# Shaping a minibinder against a PBP domain-containing protein

The target was a PBP domain-containing protein from a Pseudomonadota bacterium: MILSKHLSLFFLLLTLLSNRVEAADFVVVVNKENPIESLYKSEVKNIFLGKKIFWSDGHGIDVLLQTDGDVHRGFVLEILSKSPRQLSIYWLQELFSGKAMLPKEYPDDQSVKNEVAANPAAIGYIDILQLDDTVRGIQLK

The starting design was a 64-residue helical minibinder: QGPLTPDEQAIVSALEAGDPKKVARFAEKIKRAAGRLSPDNERRSQRLRQIADLLEKILRQAAQ

Structure prediction before any mutation:
């Protein structure tokens, strides 16, 4: 009848040990002509929140979002510490302030790869399993 | 740049309260306002349309 406190704590500990978020693993991608091979997570966050808008060579950064999906949720949670809804509200507030235009949204990994491959200024994210030699994957440090 | 206008604050409040009918009504009002702007205000009209489209996206996200 009585469940021990140690058994309840054990179940809680098991859930904490198994608390890996179930979201698609992603990789940040840039054009192959972009020489960058790694970025700090904080730099990627600032890029995707519109706080860093120029590459080091002075060209403007072209930020690509995905529409809703597992890759989008995984990226936005891990890098931006937001839900997709929270990100949409963030951009709404940025639009109100007049600071920036909305980043363009792409429906899938292939459309992101196509744009990144064609645009030296672009940065996006895709499922790591969809990475190929048409784009450069960025190491997050 | 500055603080939100009263209309913008009302939109944010409707989003925080989870009132989808009120948010949808704001999106429609903003679309009509964008359509009433003269061609000389195309940049402002585009910005209003982007706000309305984003409000509709937020509604879809809440419905899931």
């Amino acid at each position: 009848m009585i469940l021990s406190k140690h058994l309840s704590l054990f179940f809680l500990l098991l859930t904490l040990l198994s608390n890996r978020v179930e979201a698609a693993d992603f990789v940040v991608v840039v054009n192959k002509e972009n020489p960058i091979e790694s970025l700090y997570k904080s730099e990627v966050k600032n890029i995707f929140l519109g706080k860093k808008i120029f590459w080091s060579d002075g060209h403007g950064i072209d930020v690509l979002l995905q529409t809703d999906g597992d890759v989008h949720r995984g990226f936005v949670l891990e890098i931006l510490s937001k839900s997709p809804r929270q990100l949409s509200i963030y951009w709404l507030q940025e639009l109100f302030s007049g600071k920036a235009m909305l980043p363009k949204e792409y429906p899938d990994d292939q459309s992101v790869k196509n744009e990144v491959a064609a645009n030296p200024a672009a940065i996006g994210y895709i499922d790591i399993l969809q990475l190929d030699d048409t784009v450069r994957g960025i190491q997050l440090k | 740049q500055g603080p939100l206008t009263p209309d913008e604050q009302a939109i944010v409040s409707a989003l925080e309260a989870g009132d989808p009918k009120k948010v949808a009504r704001f999106a429609e009002k903003i679309k009509r306002a964008a359509g009433r702007l003269s061609p000389d205000n195309e940049r402002r009209s585009q910005r209003l349309r982007q706000i309305a489209d984003l409000l509709e996206k937020i509604l879809r996200q809440a419905a899931q």

The site centered on a target helix, with Arg85 and Ser88 toward one end, followed by a hydrophobic stretch of Ile89, Trp91, Leu92, Leu95 and Phe96. The loop after it carried Met101, Leu102 and Glu105. Throughout, residues numbered above 64 belong to the target and the rest to the binder. All structures and outcomes here are a model's predictions, and none was checked by experiment.

At the start, the binder met Phe96 with Leu4 from its N-terminal loop and with Glu8 and Ile11 from helix 1. Helix 3 laid Ile51, Leu54, Leu55 and Ile58 along the target helix, while Lys57 formed a salt bridge with Glu105. A script chose the mutations, and each design was made from and compared with the reference, the best design up to that point.

## The Phe96 contact and the face of helix 3

The first design, Q1S/L4Y/E8Q, ranked higher than the start and became the reference. Ser1 gave up a glancing contact with Ser97, while Tyr4 and Gln8 stayed against Phe96. An aromatic ring and an uncharged amide may suit that phenyl ring better than leucine and a carboxylate, though their contributions could not be separated. Farther along, Ile58 now reached Arg85, and Gln61 hydrogen-bonded to the backbone of Pro84.

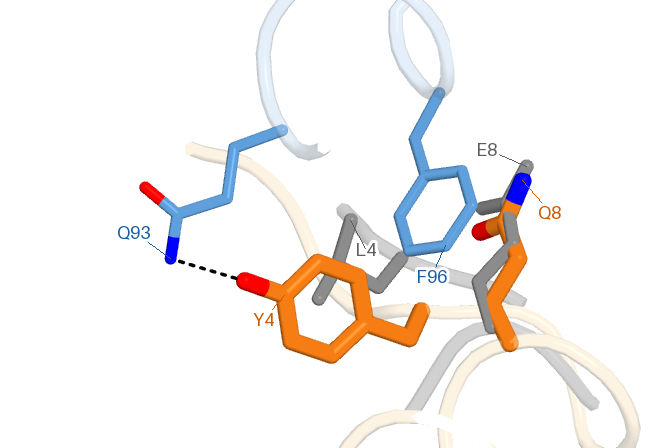
L4Y and E8Q beside Gln93 and Phe96, with old side chains in gray, new ones in orange and target residues in blue. The close-ups each come from a single predicted structure, whose polar contacts are dashed; only those that persist from model to model count as bonds in the text.

L54M/K57T was computed to be strongly unfavorable, and the model could no longer place the binder reliably. Leu54 had nestled among Ser88, Trp91, Leu92 and Leu102, and Lys57 had paired with Glu105. Methionine is more flexible than leucine, and threonine is short and neutral, so packing and charge pairing may both have suffered.

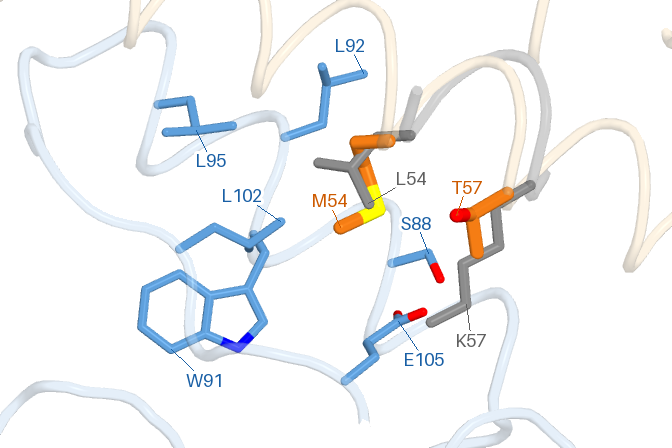
L54M and K57T with the target's Ser88, Trp91, Leu92, Leu102 and Glu105.

L54I/I58L made the binder more likely to bind, by the model, and both mutations were carried forward. Ile54 kept the partners of the leucine it replaced. Leu58 lay against Arg85 and Ser88, dropping the Ile89 contact but adding a backbone hydrogen bond with Arg85. Elsewhere, Gln46 and Arg47 reached Met101, and Gln8 bonded to the Phe96 backbone. Since these side chains are isomers, the gain probably came from shape.

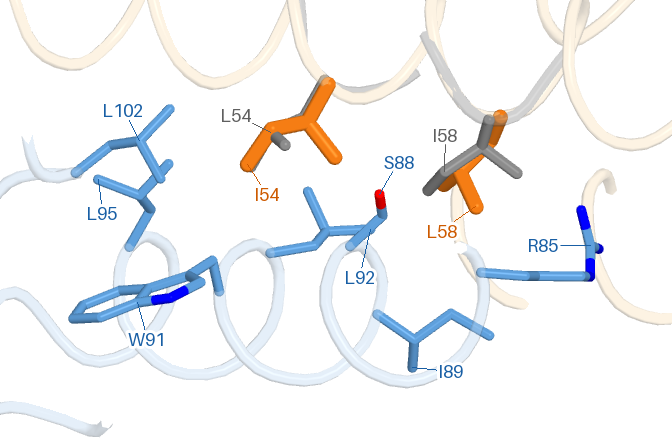
L54I and I58L against the target's Arg85, Ser88, Ile89, Trp91 and Leu92.

With Q50V/L58N, the design ranked far lower and had no dependable binding mode. Gln50 had rested on Leu95 and Leu102 while hydrogen-bonding to the Leu102 backbone, a bond that a valine side chain cannot make. Asparagine also put a polar group where Leu58 had offered a nonpolar surface. Either loss could have mattered.

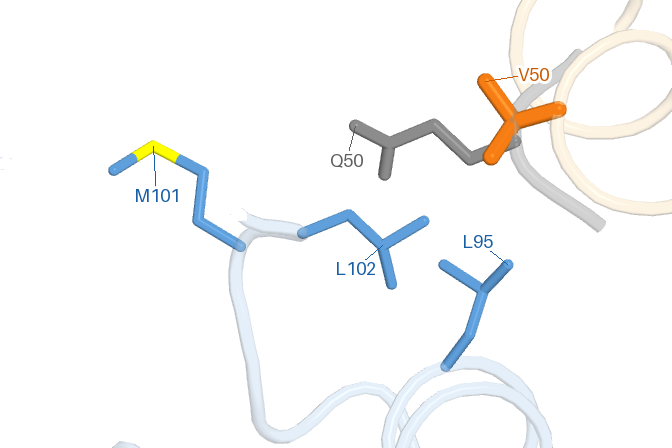
Q50V near the target's Leu95, Met101 and Leu102.

## The N-terminal loop, helix 1 and their neighbors

Y4F/L55A/K57R was much less likely to bind, by the model. Phe4 still met Phe96 and added Gln93, and Arg57 kept the salt bridge, but Ala55 no longer reached Leu92. Ile11 also came off Phe96, and the hydrogen bonds from Gln8 to Phe96 and Gln61 to Ser88 disappeared. A gap left by the small alanine may have shifted the binder, although the other two mutations could share the blame.

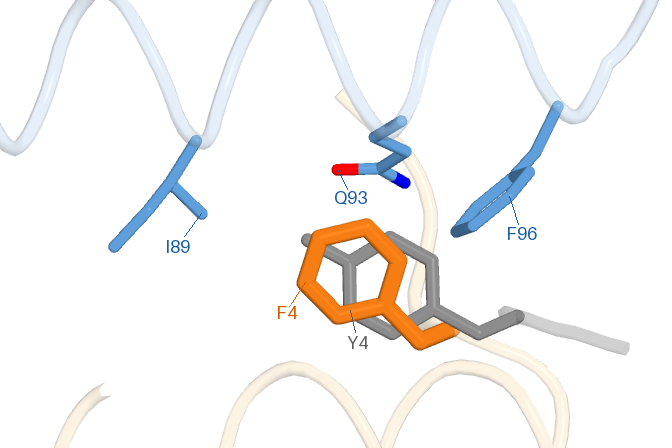
Y4F with the target's Ile89, Gln93 and Phe96, the old binder laid onto the new pose.

G2R left the ranking essentially unchanged and was not kept. Neither glycine nor arginine made a lasting target contact from this loop position, so the added charge apparently found no partner.

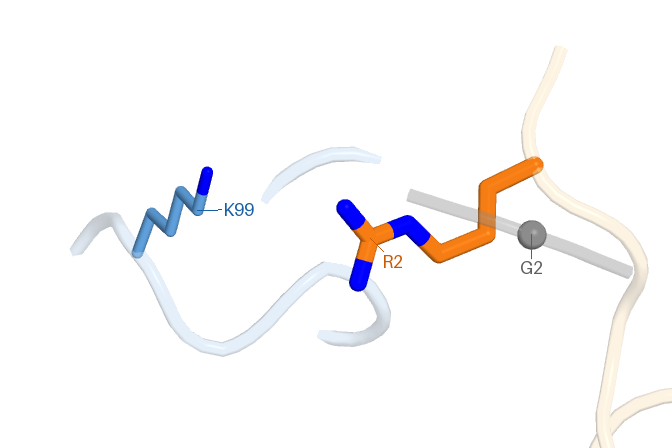
G2R with the target's Lys99.

V12L, on helix 1, was computed to be favorable and joined the reference. Valine had only grazed Phe96, whereas leucine, longer by one carbon, settled against it. Because this mutation came alone, the gain can be assigned to it, most plausibly through more complete burial of the target's ring.

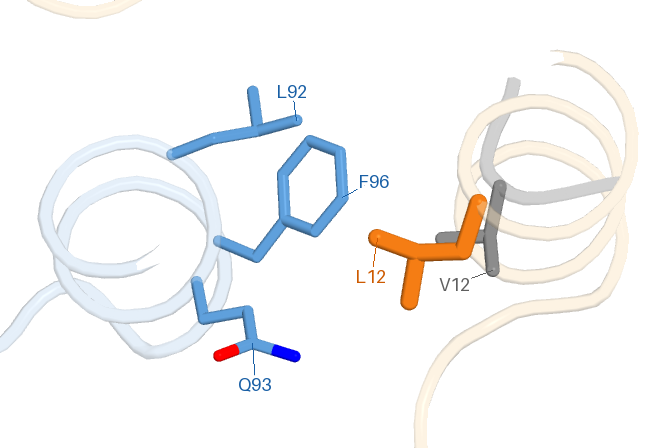
V12L beside the target's Leu92, Gln93 and Phe96.

## Along the target helix and out to Glu105

I51L/L58N/Q61D ranked far lower, with no convincing placement on the target. In the reference, Ile51 had fitted against Leu92, Leu95 and Phe96, Leu58 against Arg85, Ser88 and Ile89, and Gln61 against Arg85. Both designs containing Asn58 had now lost their pose, which cast suspicion on that residue, but altered branching at 51 and a new charge at 61 were possible causes too.

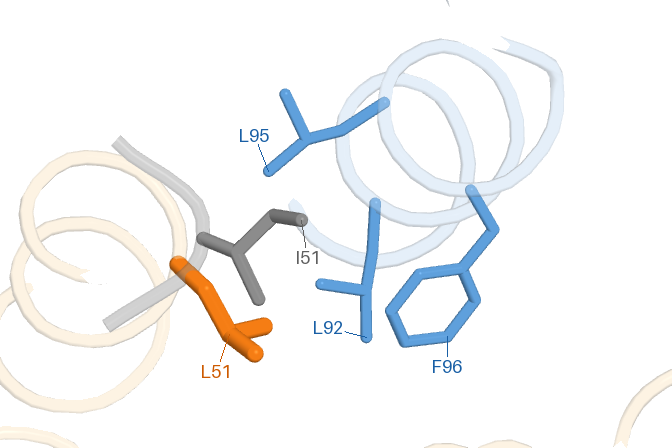
I51L among the target's Leu92, Leu95 and Phe96.

Y4S/Q8W/Q46M was computed to be unfavorable. Trp8 spread over Leu92, Gln93 and Phe96 but lacked the glutamine's hydrogen bond to the Phe96 backbone. Meanwhile, positions 4 and 12 lost their hold on Phe96, and Met46 did not keep the contact with Met101. One large ring apparently could not make up for the packing lost around it.

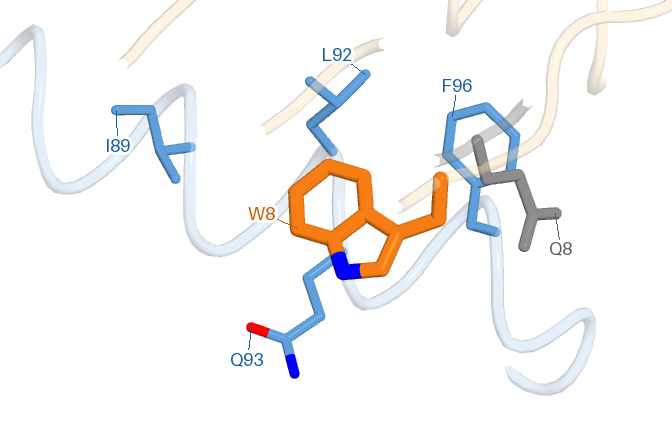
Q8W with the target's Ile89, Leu92, Gln93 and Phe96.

By the model, L12R/L55V/Q61L made binding far less likely, and the binder's position became uncertain. Leu12 had touched Phe96, Leu55 had touched Leu92, and Gln61 had touched Arg85. Putting a charge into the cluster around Phe96 and shortening residue 55 were both plausible costs, as was removing the amide at 61.

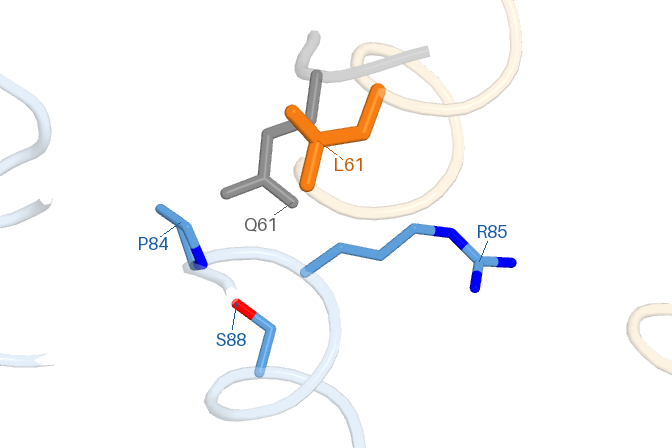
Q61L near the target's Pro84, Arg85 and Ser88.

I51Q/K57Q ranked far below the reference and gave no trustworthy complex. Gln51 introduced an amide where isoleucine had lain on Leu92, Leu95 and Phe96, whose side chains offer it no ordinary hydrogen bonds. Gln57 removed the charge that had faced Glu105. The design thus probably weakened the hydrophobic center and its polar edge together.

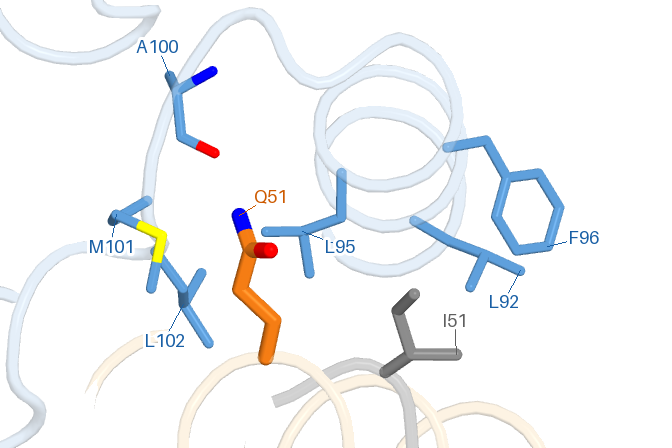
I51Q with the target's Leu92, Leu95, Phe96 and Leu102, the variant laid onto the earlier design's pose.

S1Q/K57D ranked lower. Position 1 had no stable target contact before or after, whereas Asp57 lost the salt bridge and Leu58 slipped off Ile89. The charge reversal was the likelier cause, since a short acidic side chain cannot replace lysine as a partner for Glu105 and may repel it.

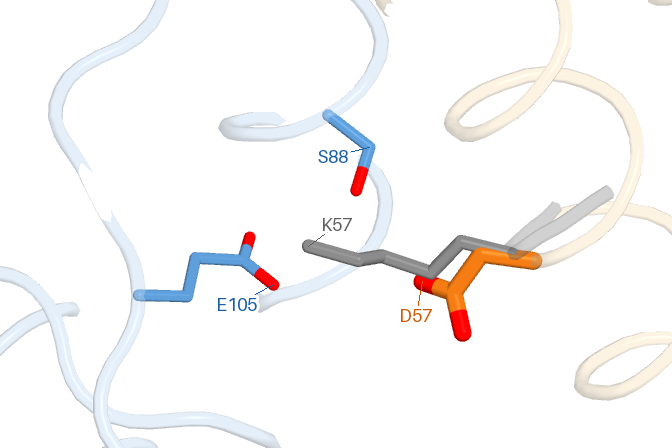
K57D with the target's Ser88 and Glu105.

## The helical scaffold and its binding face

Q9R/I30F/S45A, with one mutation in each helix, was computed to be favorable and became the reference. None of these positions held a steady contact with the target before or after, so their contacts did not explain the gain. Alanine favors helices more than serine does, and phenylalanine might alter packing within the binder, but these remain guesses.

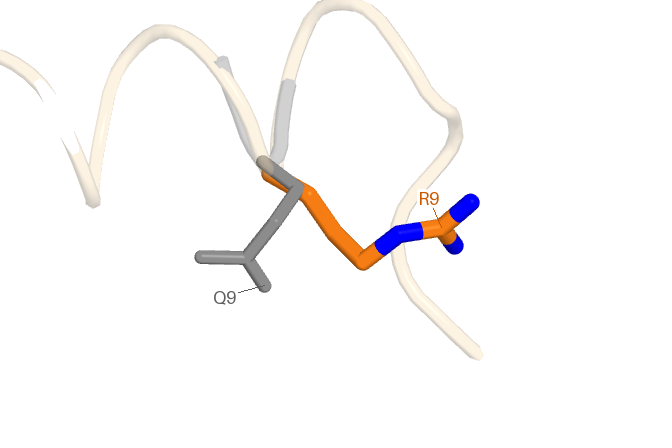
Q9R on the binder, with no target residue close enough to be drawn.

S1V/Q8F/I54N was less likely to bind, by the model. Val1 lost faint contacts with Ser97 and Lys99, while Phe8 extended onto Leu92 and Gln93. Asn54 kept Ser88 and Leu92 but let go of Trp91, Leu95 and Leu102, suggesting that a small amide covers this patch poorly. Phe30 reached Phe96, but Leu12 left it, as it had in the Trp8 design.

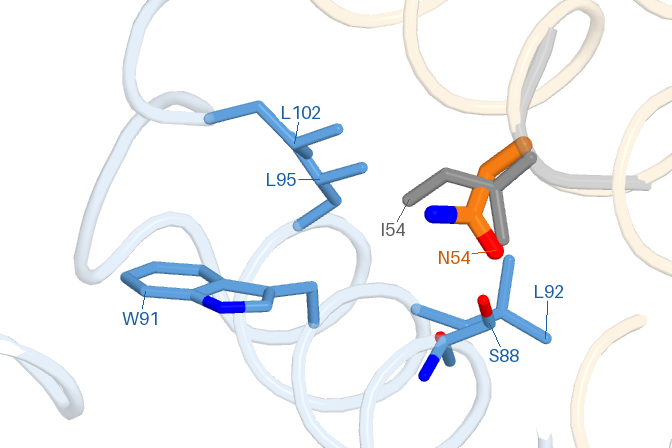
I54N among the target's Ser88, Trp91, Leu92, Leu95 and Leu102.

Y4R/K57R ranked lower than the reference. Where tyrosine had lain against Phe96, Arg4 only brushed Gln93. Arg57 preserved the salt bridge, yet Leu12 parted from Phe96, Ile51 from Leu92 and Gln61 from Ser88. Losing the tyrosine ring is a reasonable explanation, though both designs with Arg57 fell back, so it cannot be assumed equivalent to lysine.

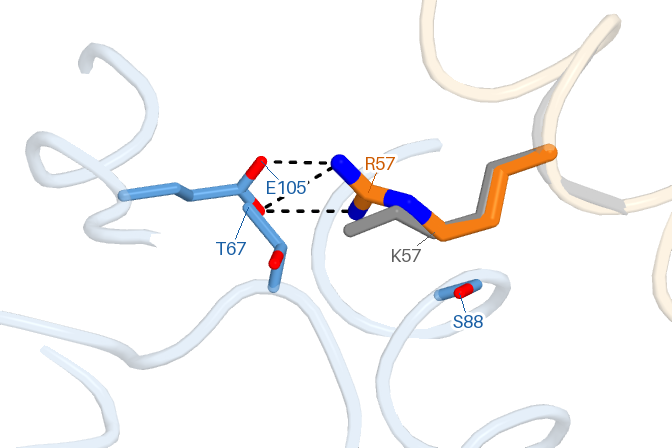
K57R with the target's Thr67, Ser88 and Glu105.

## Around Arg85 and Ser88

Q8V/L55M/L58Q was computed to be highly unfavorable, leaving no well-defined pose. The old residues had covered the target helix from Phe96 (Gln8) through Leu92 (Leu55) to Arg85, Ser88 and Ile89 (Leu58). Changing length, flexibility and polarity together may have spoiled that fit, but no one mutation could be singled out.

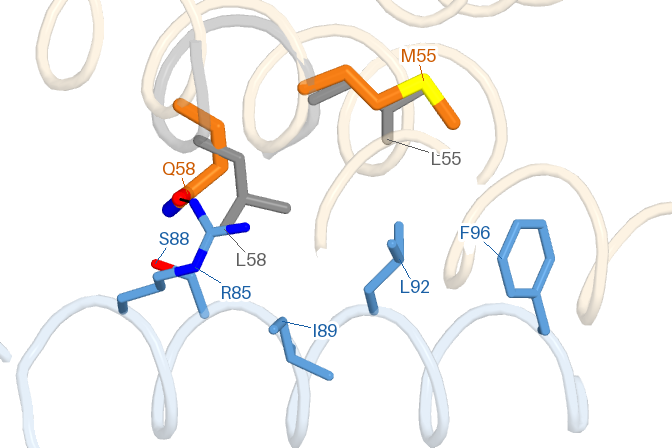
L58Q and L55M with the target's Arg85, Ser88, Ile89, Leu92 and Phe96.

Q8L/K57Y/L58Q ranked lower. Leu8 touched Leu92 as well as Phe96, and Tyr57 exchanged the salt bridge for packing against Asp68, Pro84 and Ser88. Gln58 replaced leucine's packing with hydrogen bonds to Arg85 and Ser88, showing that glutamine here did not by itself rule out a pose. Such bonds compete with water, and they may not have repaid the lost packing and charge pair.

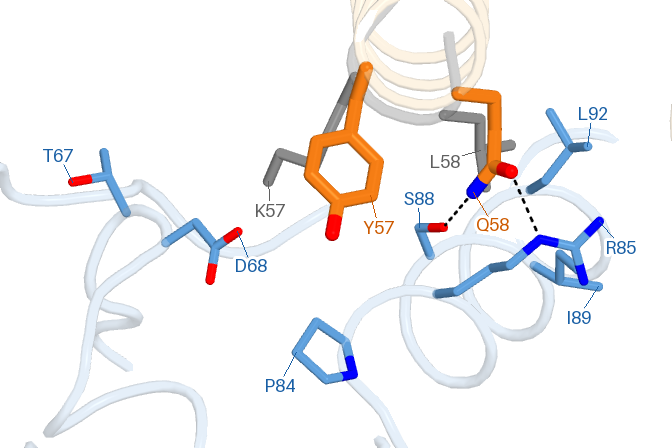
L58Q and K57Y with the target's Asp68, Pro84, Arg85, Ser88 and Ile89.

L15G, on helix 1, made binding less likely, by the model. The backbone hydrogen bond to Arg85 survived, but the neighbors rearranged: Tyr4 and Leu12 gained contacts around Gln93, while Arg47 lost Gly98, Leu55 lost Leu92 and Leu58 lost Arg85. The leucine side chain probably helped hold the helices in register, and glycine may also have loosened helix 1.

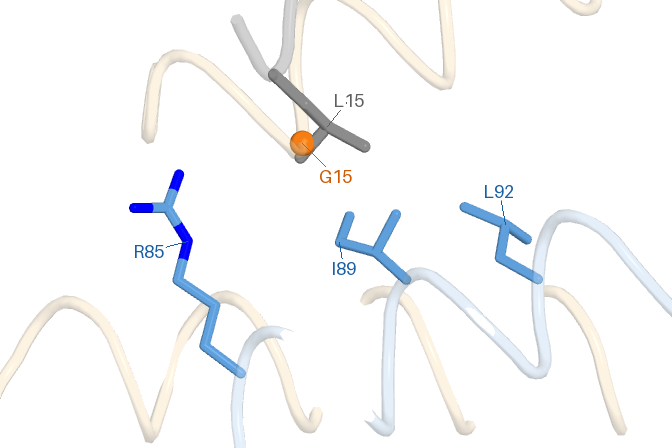
L15G near the target's Arg85, Ile89 and Leu92.

K22R/I54K/Q61E ranked much lower. Position 22, on helix 2, stayed out of contact, and Glu61 kept the bond to Ser88 but left Arg85. Lys54 formed a salt bridge with Glu105 while giving up Trp91 and Leu95, and Gln46, Arg47 and Gln50 each lost an interaction with the target loop. As with Asn54, a polar residue seemed a poor substitute for isoleucine, even with a charged partner in reach.

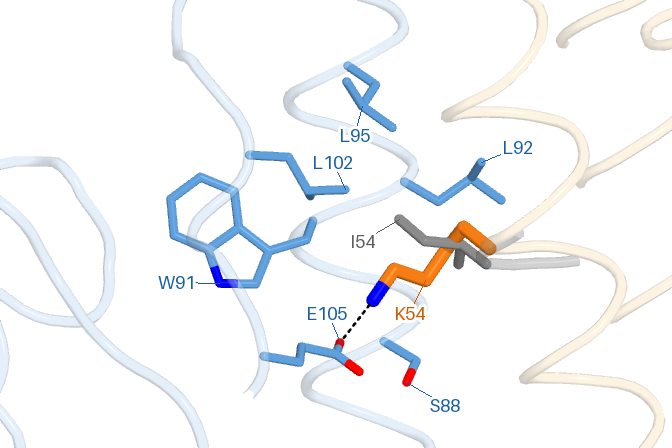
I54K with the target's Trp91, Leu92, Leu95, Leu102 and Glu105.

## The whole interface

The best design was the reference established by Q9R/I30F/S45A: SGPYTPDQRAILSALEAGDPKKVARFAEKFKRAAGRLSPDNERRAQRLRQIADILEKLLRQAAQ

It carried Q1S/L4Y/E8Q/Q9R/V12L/I30F/S45A/L54I/I58L, ranked far higher than the start, and had a confidently predicted interface.

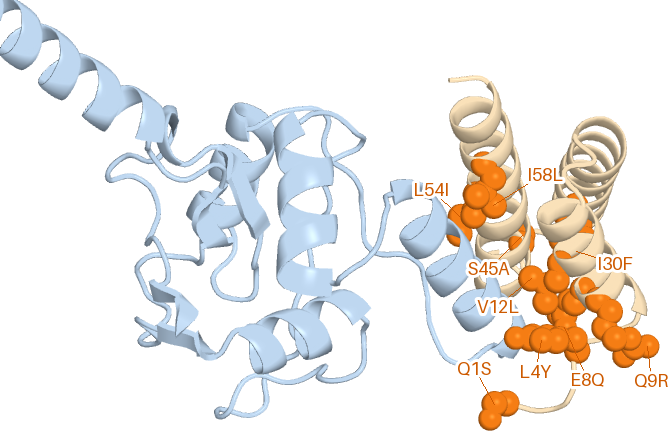
The final complex, with the target in pale blue, the binder in pale orange and the side chains that differ from the start as orange spheres.

The predictions favored a binder that surrounds the target's Phe96 with Tyr4, Gln8, Ile11, Leu12 and Ile51, with the cleanest evidence for leucine over valine at 12. Along helix 3 they favored branched hydrophobic side chains: Ile51 and Leu55 on Leu92, Ile54 against Trp91, Leu95 and Leu102, and Leu58 by Arg85, Ser88 and Ile89. The preferred rim was polar, with Gln50 bonded to the Leu102 backbone, Lys57 paired with Glu105 and Gln61 bonded to Ser88. Leucine was also preferred to glycine at 15, even though that position met the target through its backbone.

The predictions disfavored designs with polar or charged residues at 12, 51, 54 or 58, a shortened side chain at 55, a bulky aromatic at 8, serine or arginine at 4, or any tested replacement of Lys57. Most of those mutations came in combination, so the overall pattern is firmer than any single verdict: in the model, new hydrogen bonds and salt bridges did not rescue designs that uncovered the target's hydrophobic stretch.